# Shaping a nanobody against Gin

A phenylalanine in a loop, flanked by nearby cysteines, is the landmark of this site on Gin, the inhibitor of sigma-G from a Syntrophomonadaceae bacterium. The starting nanobody meets that loop and the neighbouring helices mainly through its binding loops CDR1 and CDR3.

Target: MKGKPRQHTPSSGGNLLPRCYFCGEVPALGIHGGVMIKKAFICSACEQDIVNLQVGSSNYRAVINKLKEILG

Starting nanobody: QVQLQESGGGLVQAGGSLRLSCAKSGRTNLSASMGWFRQAPGKEREFVAAITWGSGSTNYADSVKGRFTILRDKGMNTAYLQMNSLEPEDTAVYYCAAIKYGGTSVEDVLFWGQGTQVTVSS

Backbone model:
Amino acid sequence: MKGKPRQHTPSSGGNLLPRCYFCGEVPALGIHGGVMIKKAFICSACEQDIVNLQVGSSNYRAVINKLKEILG
Amino acid sequence: QVQLQESGGGLVQAGGSLRLSCAKSGRTNLSASMGWFRQAPGKEREFVAAITWGSGSTNYADSVKGRFTILRDKGMNTAYLQMNSLEPEDTAVYYCAAIKYGGTSVEDVLFWGQGTQVTVSS
């Protein structure tokens, strides 16, 4: 007789690594693919994008405001 | 540097259709979703629809459910908003938006497009 196994398992076996605060991805290297700032993880790809923002642009200001929210 | 280039707006009769496109240039990983907001004359900018790059999950404002469909092409870094059964009250400037992970509001928009006018005549 075939059983119907349940595949729903809360938080187990899914994603135990933090997702990037900005892009929501888990890098291939896990936590080593970025930095933790207080309680937020920022992956290296997003970190590099932040470094390359044009200072004074509206995009820069929006990202800086989110970083300020992390830092309180 | 990063730009959202919108196209596809214009004038259409009520009941008609339009398809908006938004291409992201200047490569960025900073946003998890792309979507549209719109602003009618004398009103505040309001959410229309969004799609998450990774999962393809969609979210729609109640006023457009069943009439608008948001799609993405990950390879082209482009989102599309198919607008069917257009009504005069859909008339607005439509702004493409790139939205951070977990964001649900205008304050979570990291990059805005220039806006494209959609005008629906009766």
């Amino acid at each position: 007789m075939k059983g119907k196994p349940r595949q729903h398992t809360p938080s187990s076996g899914g994603n135990l690594l933090p997702r990037c605060y900005f892009c929501g991805e888990v890098p291939a290297l896990g936590i080593h693919g970025g930095v933790m700032i207080k309680k937020a993880f920022i992956c290296s790809a997003c970190e590099q994008d932040i470094v390359n923002l044009q200072v004074g642009s509206s995009n820069y200001r929006a990202v800086i405001n989110k970083l300020k929210e992390i830092l309180g | 540097q990063v730009q959202l280039q919108e196209s596809g707006g214009g004038l259409v009769q009520a009941g008609g259709s339009l398809r908006l496109s938004c291409a992201k240039s200047g490569r960025t990983n900073l946003s998890a979703s792309m979507g549209w907001f719109r602003q009618a004359p004398g009103k505040e900018r309001e959410f229309v629809a969004a799609i998450t790059w990774g999962s393809g999950s969609t979210n729609y404002a109640d006023s457009v459910k069943g009439r608008f469909t948001i799609l993405r092409d990950k390879g082209m870094n482009t989102a599309y908003l198919q607008m069917n059964s257009l009504e005069p009250e859909d008339t607005a400037v439509y702004y493409c938006a790139a939205i951070k992970y977990g964001g649900t509001s205008v304050e979570d928009v990291l990059f805005w497009g220039q806006g494209t006018q959609v005008t629906v005549s009766s």

The phenylalanine is Gin's F22. Numbering runs sequentially along each chain, not by an antibody scheme. All structures and outcomes here are predicted rather than measured. Each design is made from the running best and compared with it.

## 1. N29->S/K100->L/Y101->G

The binder's N29 touches Gin's A45 and hydrogen-bonds to D49, while K100 lies against Gin's Y21, F22 and K66. Binder Y101 rests on Gin's R19 and G24 and shares a backbone hydrogen bond with F22. With all three replaced, the modelled interaction gets much weaker. No reliable pose emerges, and no single change can be blamed.

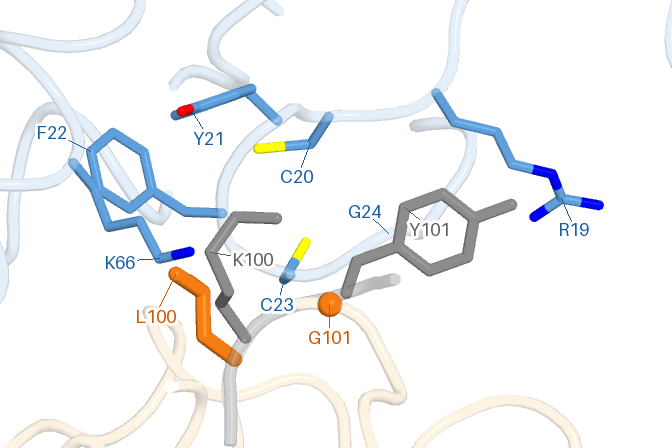
K100->L/Y101->G near Gin's R19 to G24 and K66, with old side chains gray, new ones orange and target residues blue. In every panel, a dashed line is a polar contact in that particular model; the text counts only contacts that most of the models share.

## 2. Y101->R

Arginine replaces the CDR3 tyrosine lying on Gin's R19 and G24. The modelled interaction weakens sharply, leaving no dependable placement. A flexible, positive side chain is probably a poor substitute for a flat ring beside another arginine.

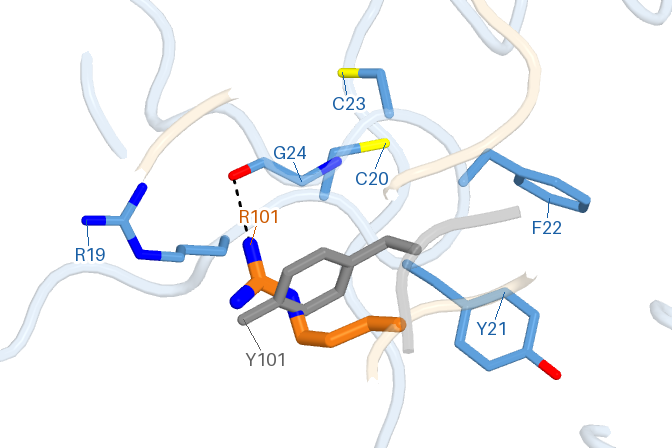
Y101->R beside Gin's R19 to G24.

## 3. Y101->K/L110->V/F111->D

In CDR3, Y101 touches Gin's R19 and G24, L110 its F22, and F111 its N59. The result is a far weaker modelled interaction without a trustworthy pose. Trading two rings for charges while shortening the leucine plausibly costs packing, but the effects cannot be separated.

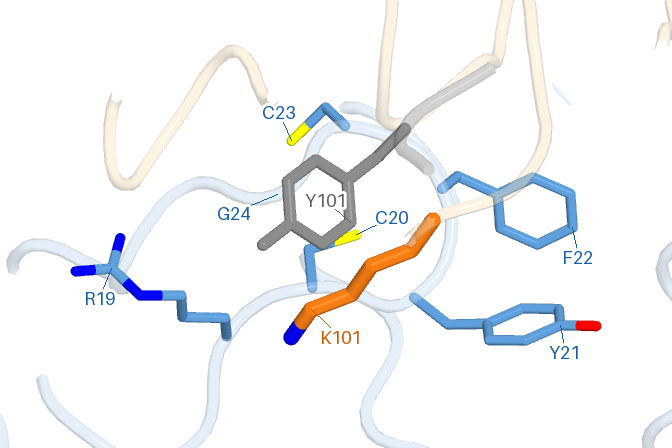
Y101->K beside Gin's R19 to G24.

## 4. Y101->G

Glycine removes the binder side chain that covers Gin's R19 and G24. The modelled interaction gets weaker. Both contacts vanish, although the backbone hydrogen bond to Gin's F22 survives. The position seems to have two jobs, and glycine can do only the one that needs no side chain.

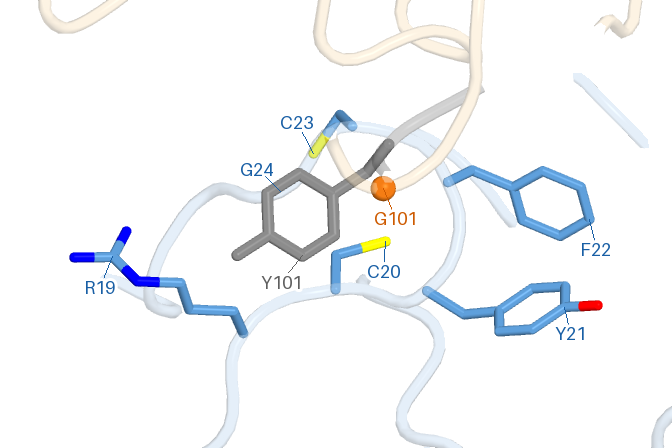
Y101->G at Gin's loop from R19 to G24.

## 5. F111->R

The binder's F111, which leans on Gin's N59, becomes arginine. This greatly weakens the modelled interaction, and the nanobody cannot be placed with confidence. The ring likely supplies a rigid, nonpolar surface that a charged chain cannot.

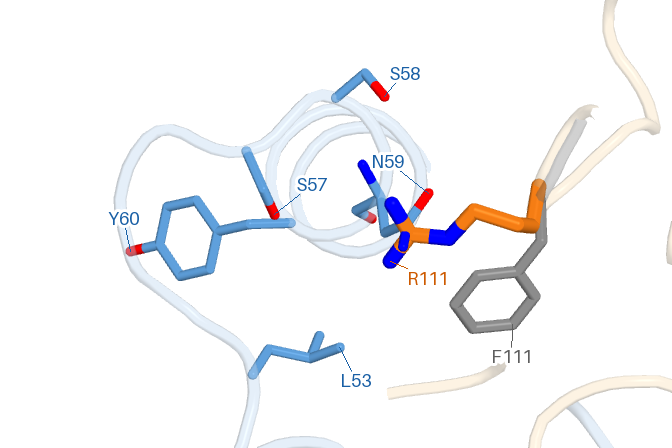
F111->R laid onto the earlier pose, near Gin's L53 and S57 to Y60.

## 6. L30->M

Methionine replaces a CDR1 leucine nestled among Gin's F22, C46, D49, I50 and L53. The modelled interaction is about unchanged, so the starting design remains the running best. M30 keeps these neighbours, except that it reaches V63 instead of L53. This largely hydrophobic patch apparently accepts either similarly sized nonpolar side chain.

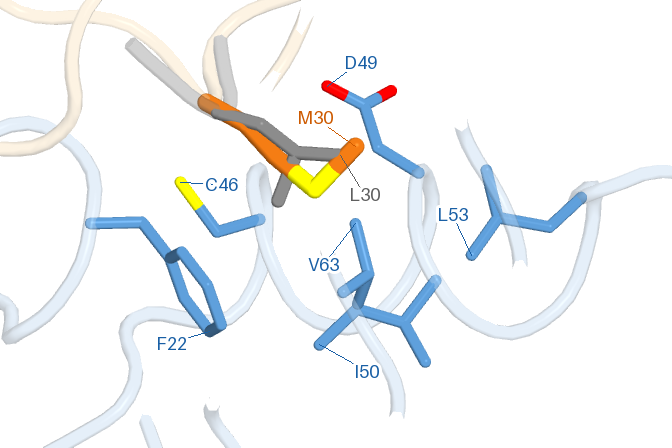
L30->M among Gin's F22, C46, D49, I50, L53 and V63.

## 7. D108->K/L110->R/F111->H

Binder D108 forms a salt bridge with Gin's K66, while L110 and F111 touch Gin's F22 and N59, respectively. Together the changes make the modelled interaction much weaker, with no credible pose. New positive charges near K66 may be repelled, though lost packing could matter as much.

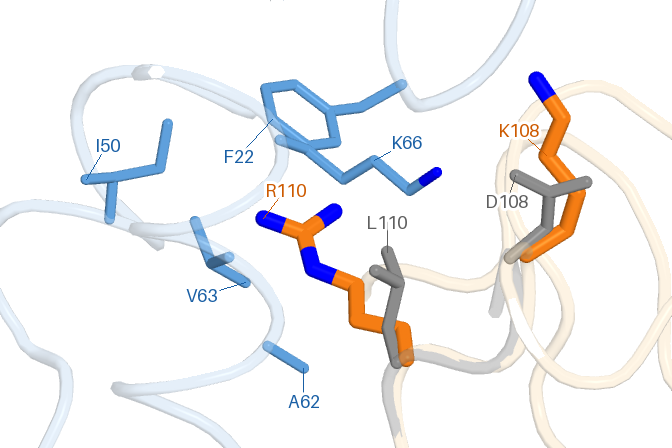
D108->K/L110->R laid onto the earlier pose, near Gin's F22, A62 and K66.

## 8. G54->R

G54 in CDR2, which has no lasting contact with Gin, becomes arginine. The modelled interaction gets stronger, and this design becomes the running best. R54 lies against Gin's E25 and forms a salt bridge with it. Its length and positive charge probably recruit an acidic residue that glycine cannot reach.

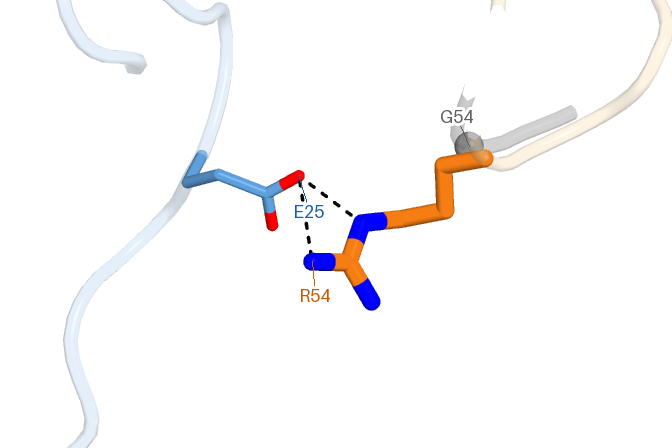
G54->R beside Gin's E25.

## 9. N29->Q

Binder N29 touches Gin's A45 and D49, hydrogen-bonding to D49 through both backbone and side chain. Glutamine lengthens it by one carbon. The modelled interaction strengthens, and Q29 joins R54 in the running best. Only the A45 contact and the backbone bond remain, so the contacts do not explain the gain.

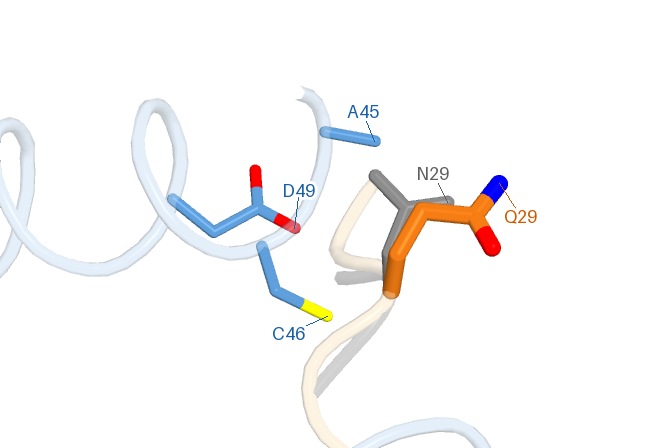
N29->Q near Gin's A45, C46 and D49.

## 10. Y101->L

Leucine takes the place of the binder's ring over Gin's R19 and G24. A much weaker modelled interaction follows, with no reliable pose. Hydrophobicity alone seems insufficient. Since leucine and arginine both cost more than glycine, an ill-fitting side chain may be more disruptive here than none.

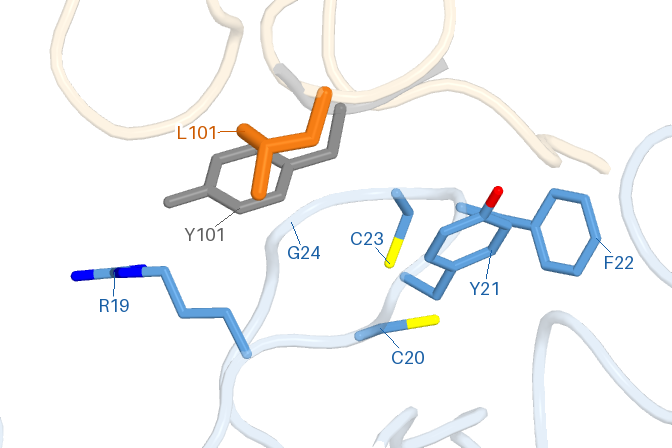
Y101->L beside Gin's R19 to G24.

## 11. L110->R

The binder's L110, now touching Gin's F22 and A62, becomes arginine. The modelled interaction weakens greatly, and the placement is uncertain. The likely problem is a charge on a nonpolar surface, close to Gin's positive K66.

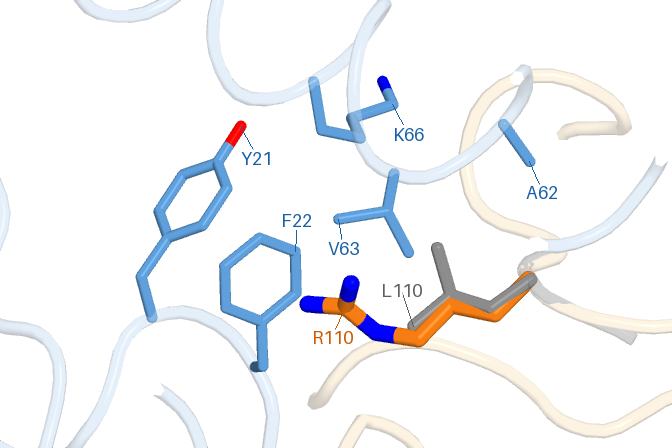
L110->R laid onto the earlier pose, near Gin's F22, A62 and K66.

## 12. T28->I

T28 in CDR1 hydrogen-bonds to Gin's D49. Isoleucine keeps its branched shape but lacks the hydroxyl. The modelled interaction holds roughly level, and the change is not kept. I28 rests against D49 instead, so packing may offset the lost bond.

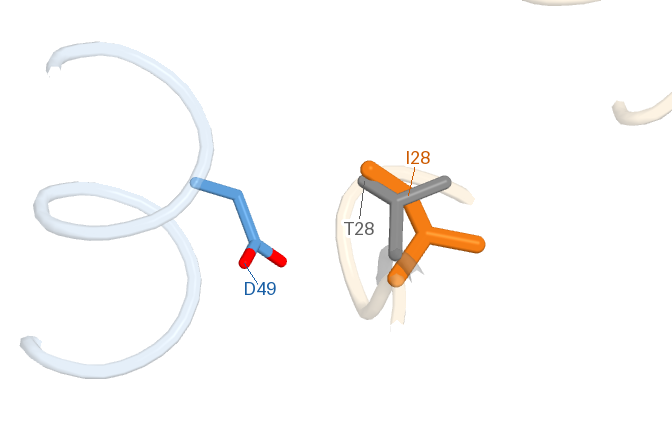
T28->I beside Gin's D49.

## 13. L110->P

Proline replaces the CDR3 leucine against Gin's F22 and A62. The modelled interaction becomes far weaker, and no convincing pose appears. Although nonpolar, proline has less reach and restricts the backbone, so it may both lose packing and distort the loop.

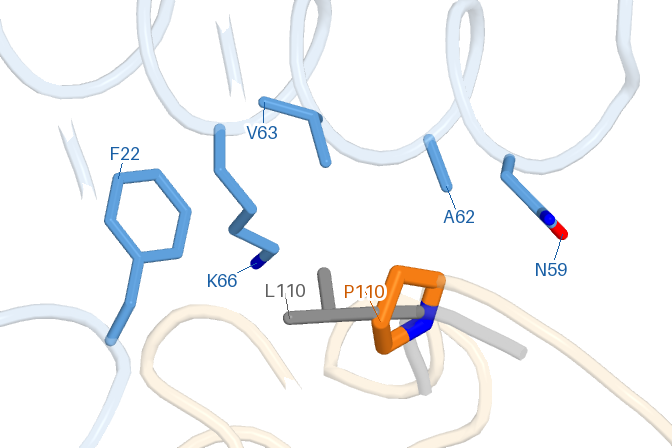
L110->P laid onto the earlier pose, near Gin's F22, A62 and K66.

## 14. T28->I/S55->G/S105->G

Binder T28 hydrogen-bonds to Gin's D49, whereas S55 in CDR2 and S105 in CDR3 make no consistent target contact. This combination strengthens the modelled interaction, and all three changes enter the running best.

I28 now lies across Gin's D49, N52 and L53, while neither glycine makes steady contact. Binder L30 gains a backbone hydrogen bond to Gin's D49, A32 gains one to Gin's F22, and R54 regains packing on Gin's E25. The binder loses its Q29 contact with A45, its L110 contact with A62 and its D108 salt bridge to K66. Because T28->I alone is neutral, the glycines may let the loops settle differently, but no single change can be credited.

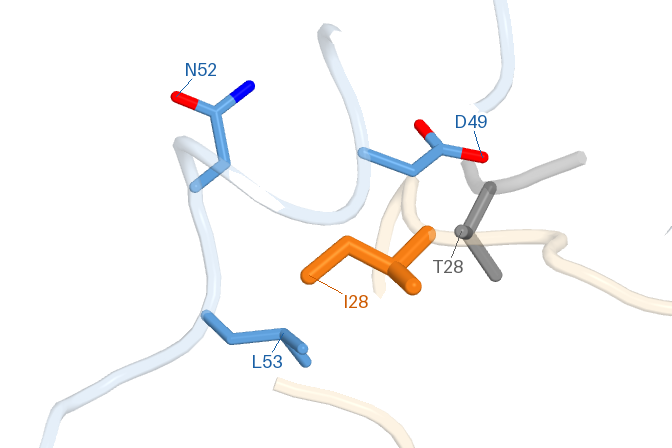
T28->I beside Gin's D49, N52 and L53.

## 15. A32->T

A32 in CDR1 touches Gin's C23 and pairs backbone to backbone with F22. Threonine adds a branch and a hydroxyl. The modelled interaction is much weaker and lacks a dependable pose. Where two backbones approach so closely, there is probably little room for extra bulk.

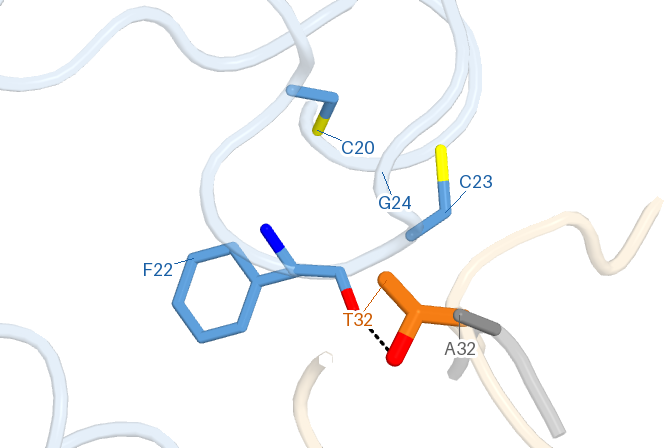
A32->T near Gin's C20, F22, C23 and G24.

## 16. R54->G

The binder's R54, resting on Gin's E25, returns to glycine. The modelled interaction weakens sharply. The nanobody adopts a different pose, in which G54 only grazes Gin's N59 and A62. Arginine may help fix the orientation, although the starting design holds its pose with glycine, so this dependence likely reflects the other changes.

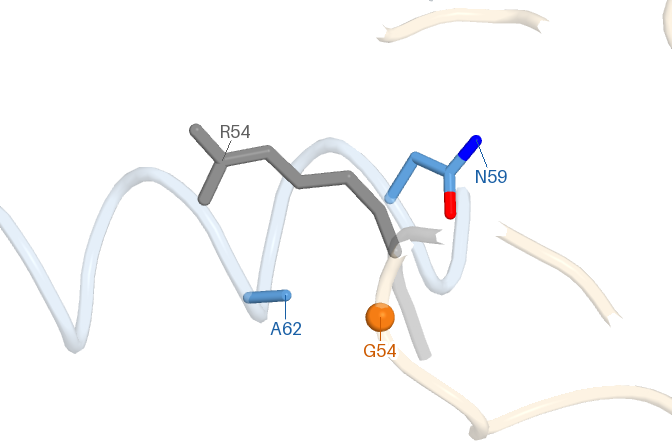
R54->G near Gin's N59 and A62, with the old binder laid onto the new pose.

## 17. L30->N/K100->F/L110->M

Binder L30 sits among Gin's F22, C46, D49 and I50. K100 touches Gin's Y21 and F22, and L110 its F22 and K66. Replacing all three leaves the modelled interaction far weaker, with no trustworthy placement. A polar asparagine in the hydrophobic patch is one possible cause, but every change here alters a neighbour of F22.

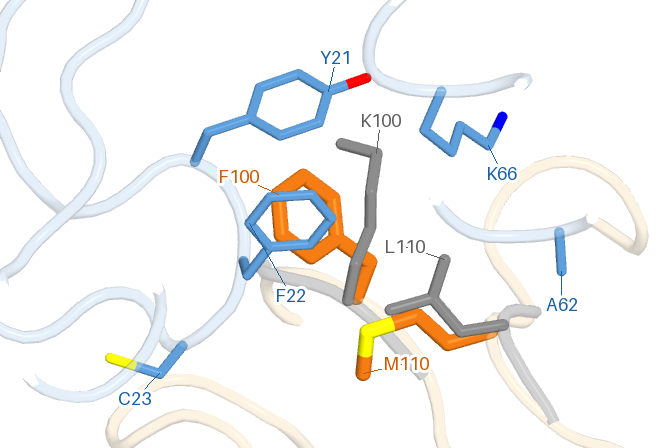
K100->F/L110->M laid onto the earlier pose, near Gin's Y21, F22 and K66.

## What Gin wants from a binder

The overall best is design 14, carrying T28->I/N29->Q/G54->R/S55->G/S105->G. Its modelled interaction is much stronger than the starting design's, and its interface is predicted with moderate confidence.

Final nanobody: QVQLQESGGGLVQAGGSLRLSCAKSGRIQLSASMGWFRQAPGKEREFVAAITWRGGSTNYADSVKGRFTILRDKGMNTAYLQMNSLEPEDTAVYYCAAIKYGGTGVEDVLFWGQGTQVTVSS

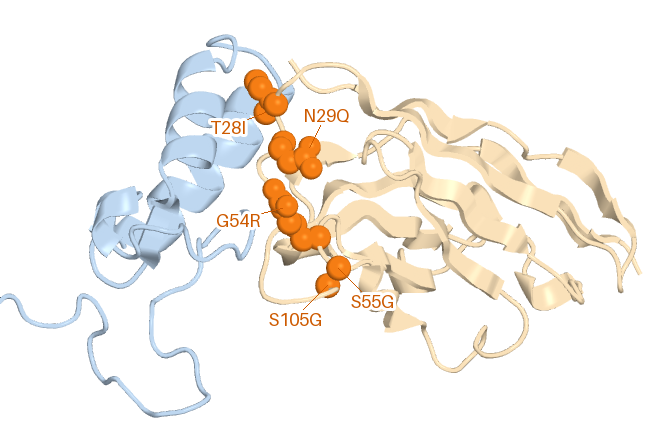
The final complex, with Gin pale blue, the nanobody pale orange and side chains that differ from the start as orange spheres.

The predictions favor a binder that surrounds Gin's F22. That means leucine or methionine at binder position 30, leucine at 110, a small alanine at 32 and tyrosine at 101, the last two hydrogen-bonding to the backbone of F22. Binder K100 also lies there, though it is never changed alone.

Farther out, they favor phenylalanine at 111 against Gin's N59 and V63, and arginine at 54 reaching Gin's E25. Along the helix bearing Gin's D49, they prefer glutamine at 29, and isoleucine at 28 when accompanied by glycines at 55 and 105.

They disfavor extra bulk at binder position 32, loss of the ring at 101, arginine at 110 or 111, proline at 110 and a return to glycine at 54. Added positive charge appears useful where it meets an acidic partner, and costly where it displaces close nonpolar packing.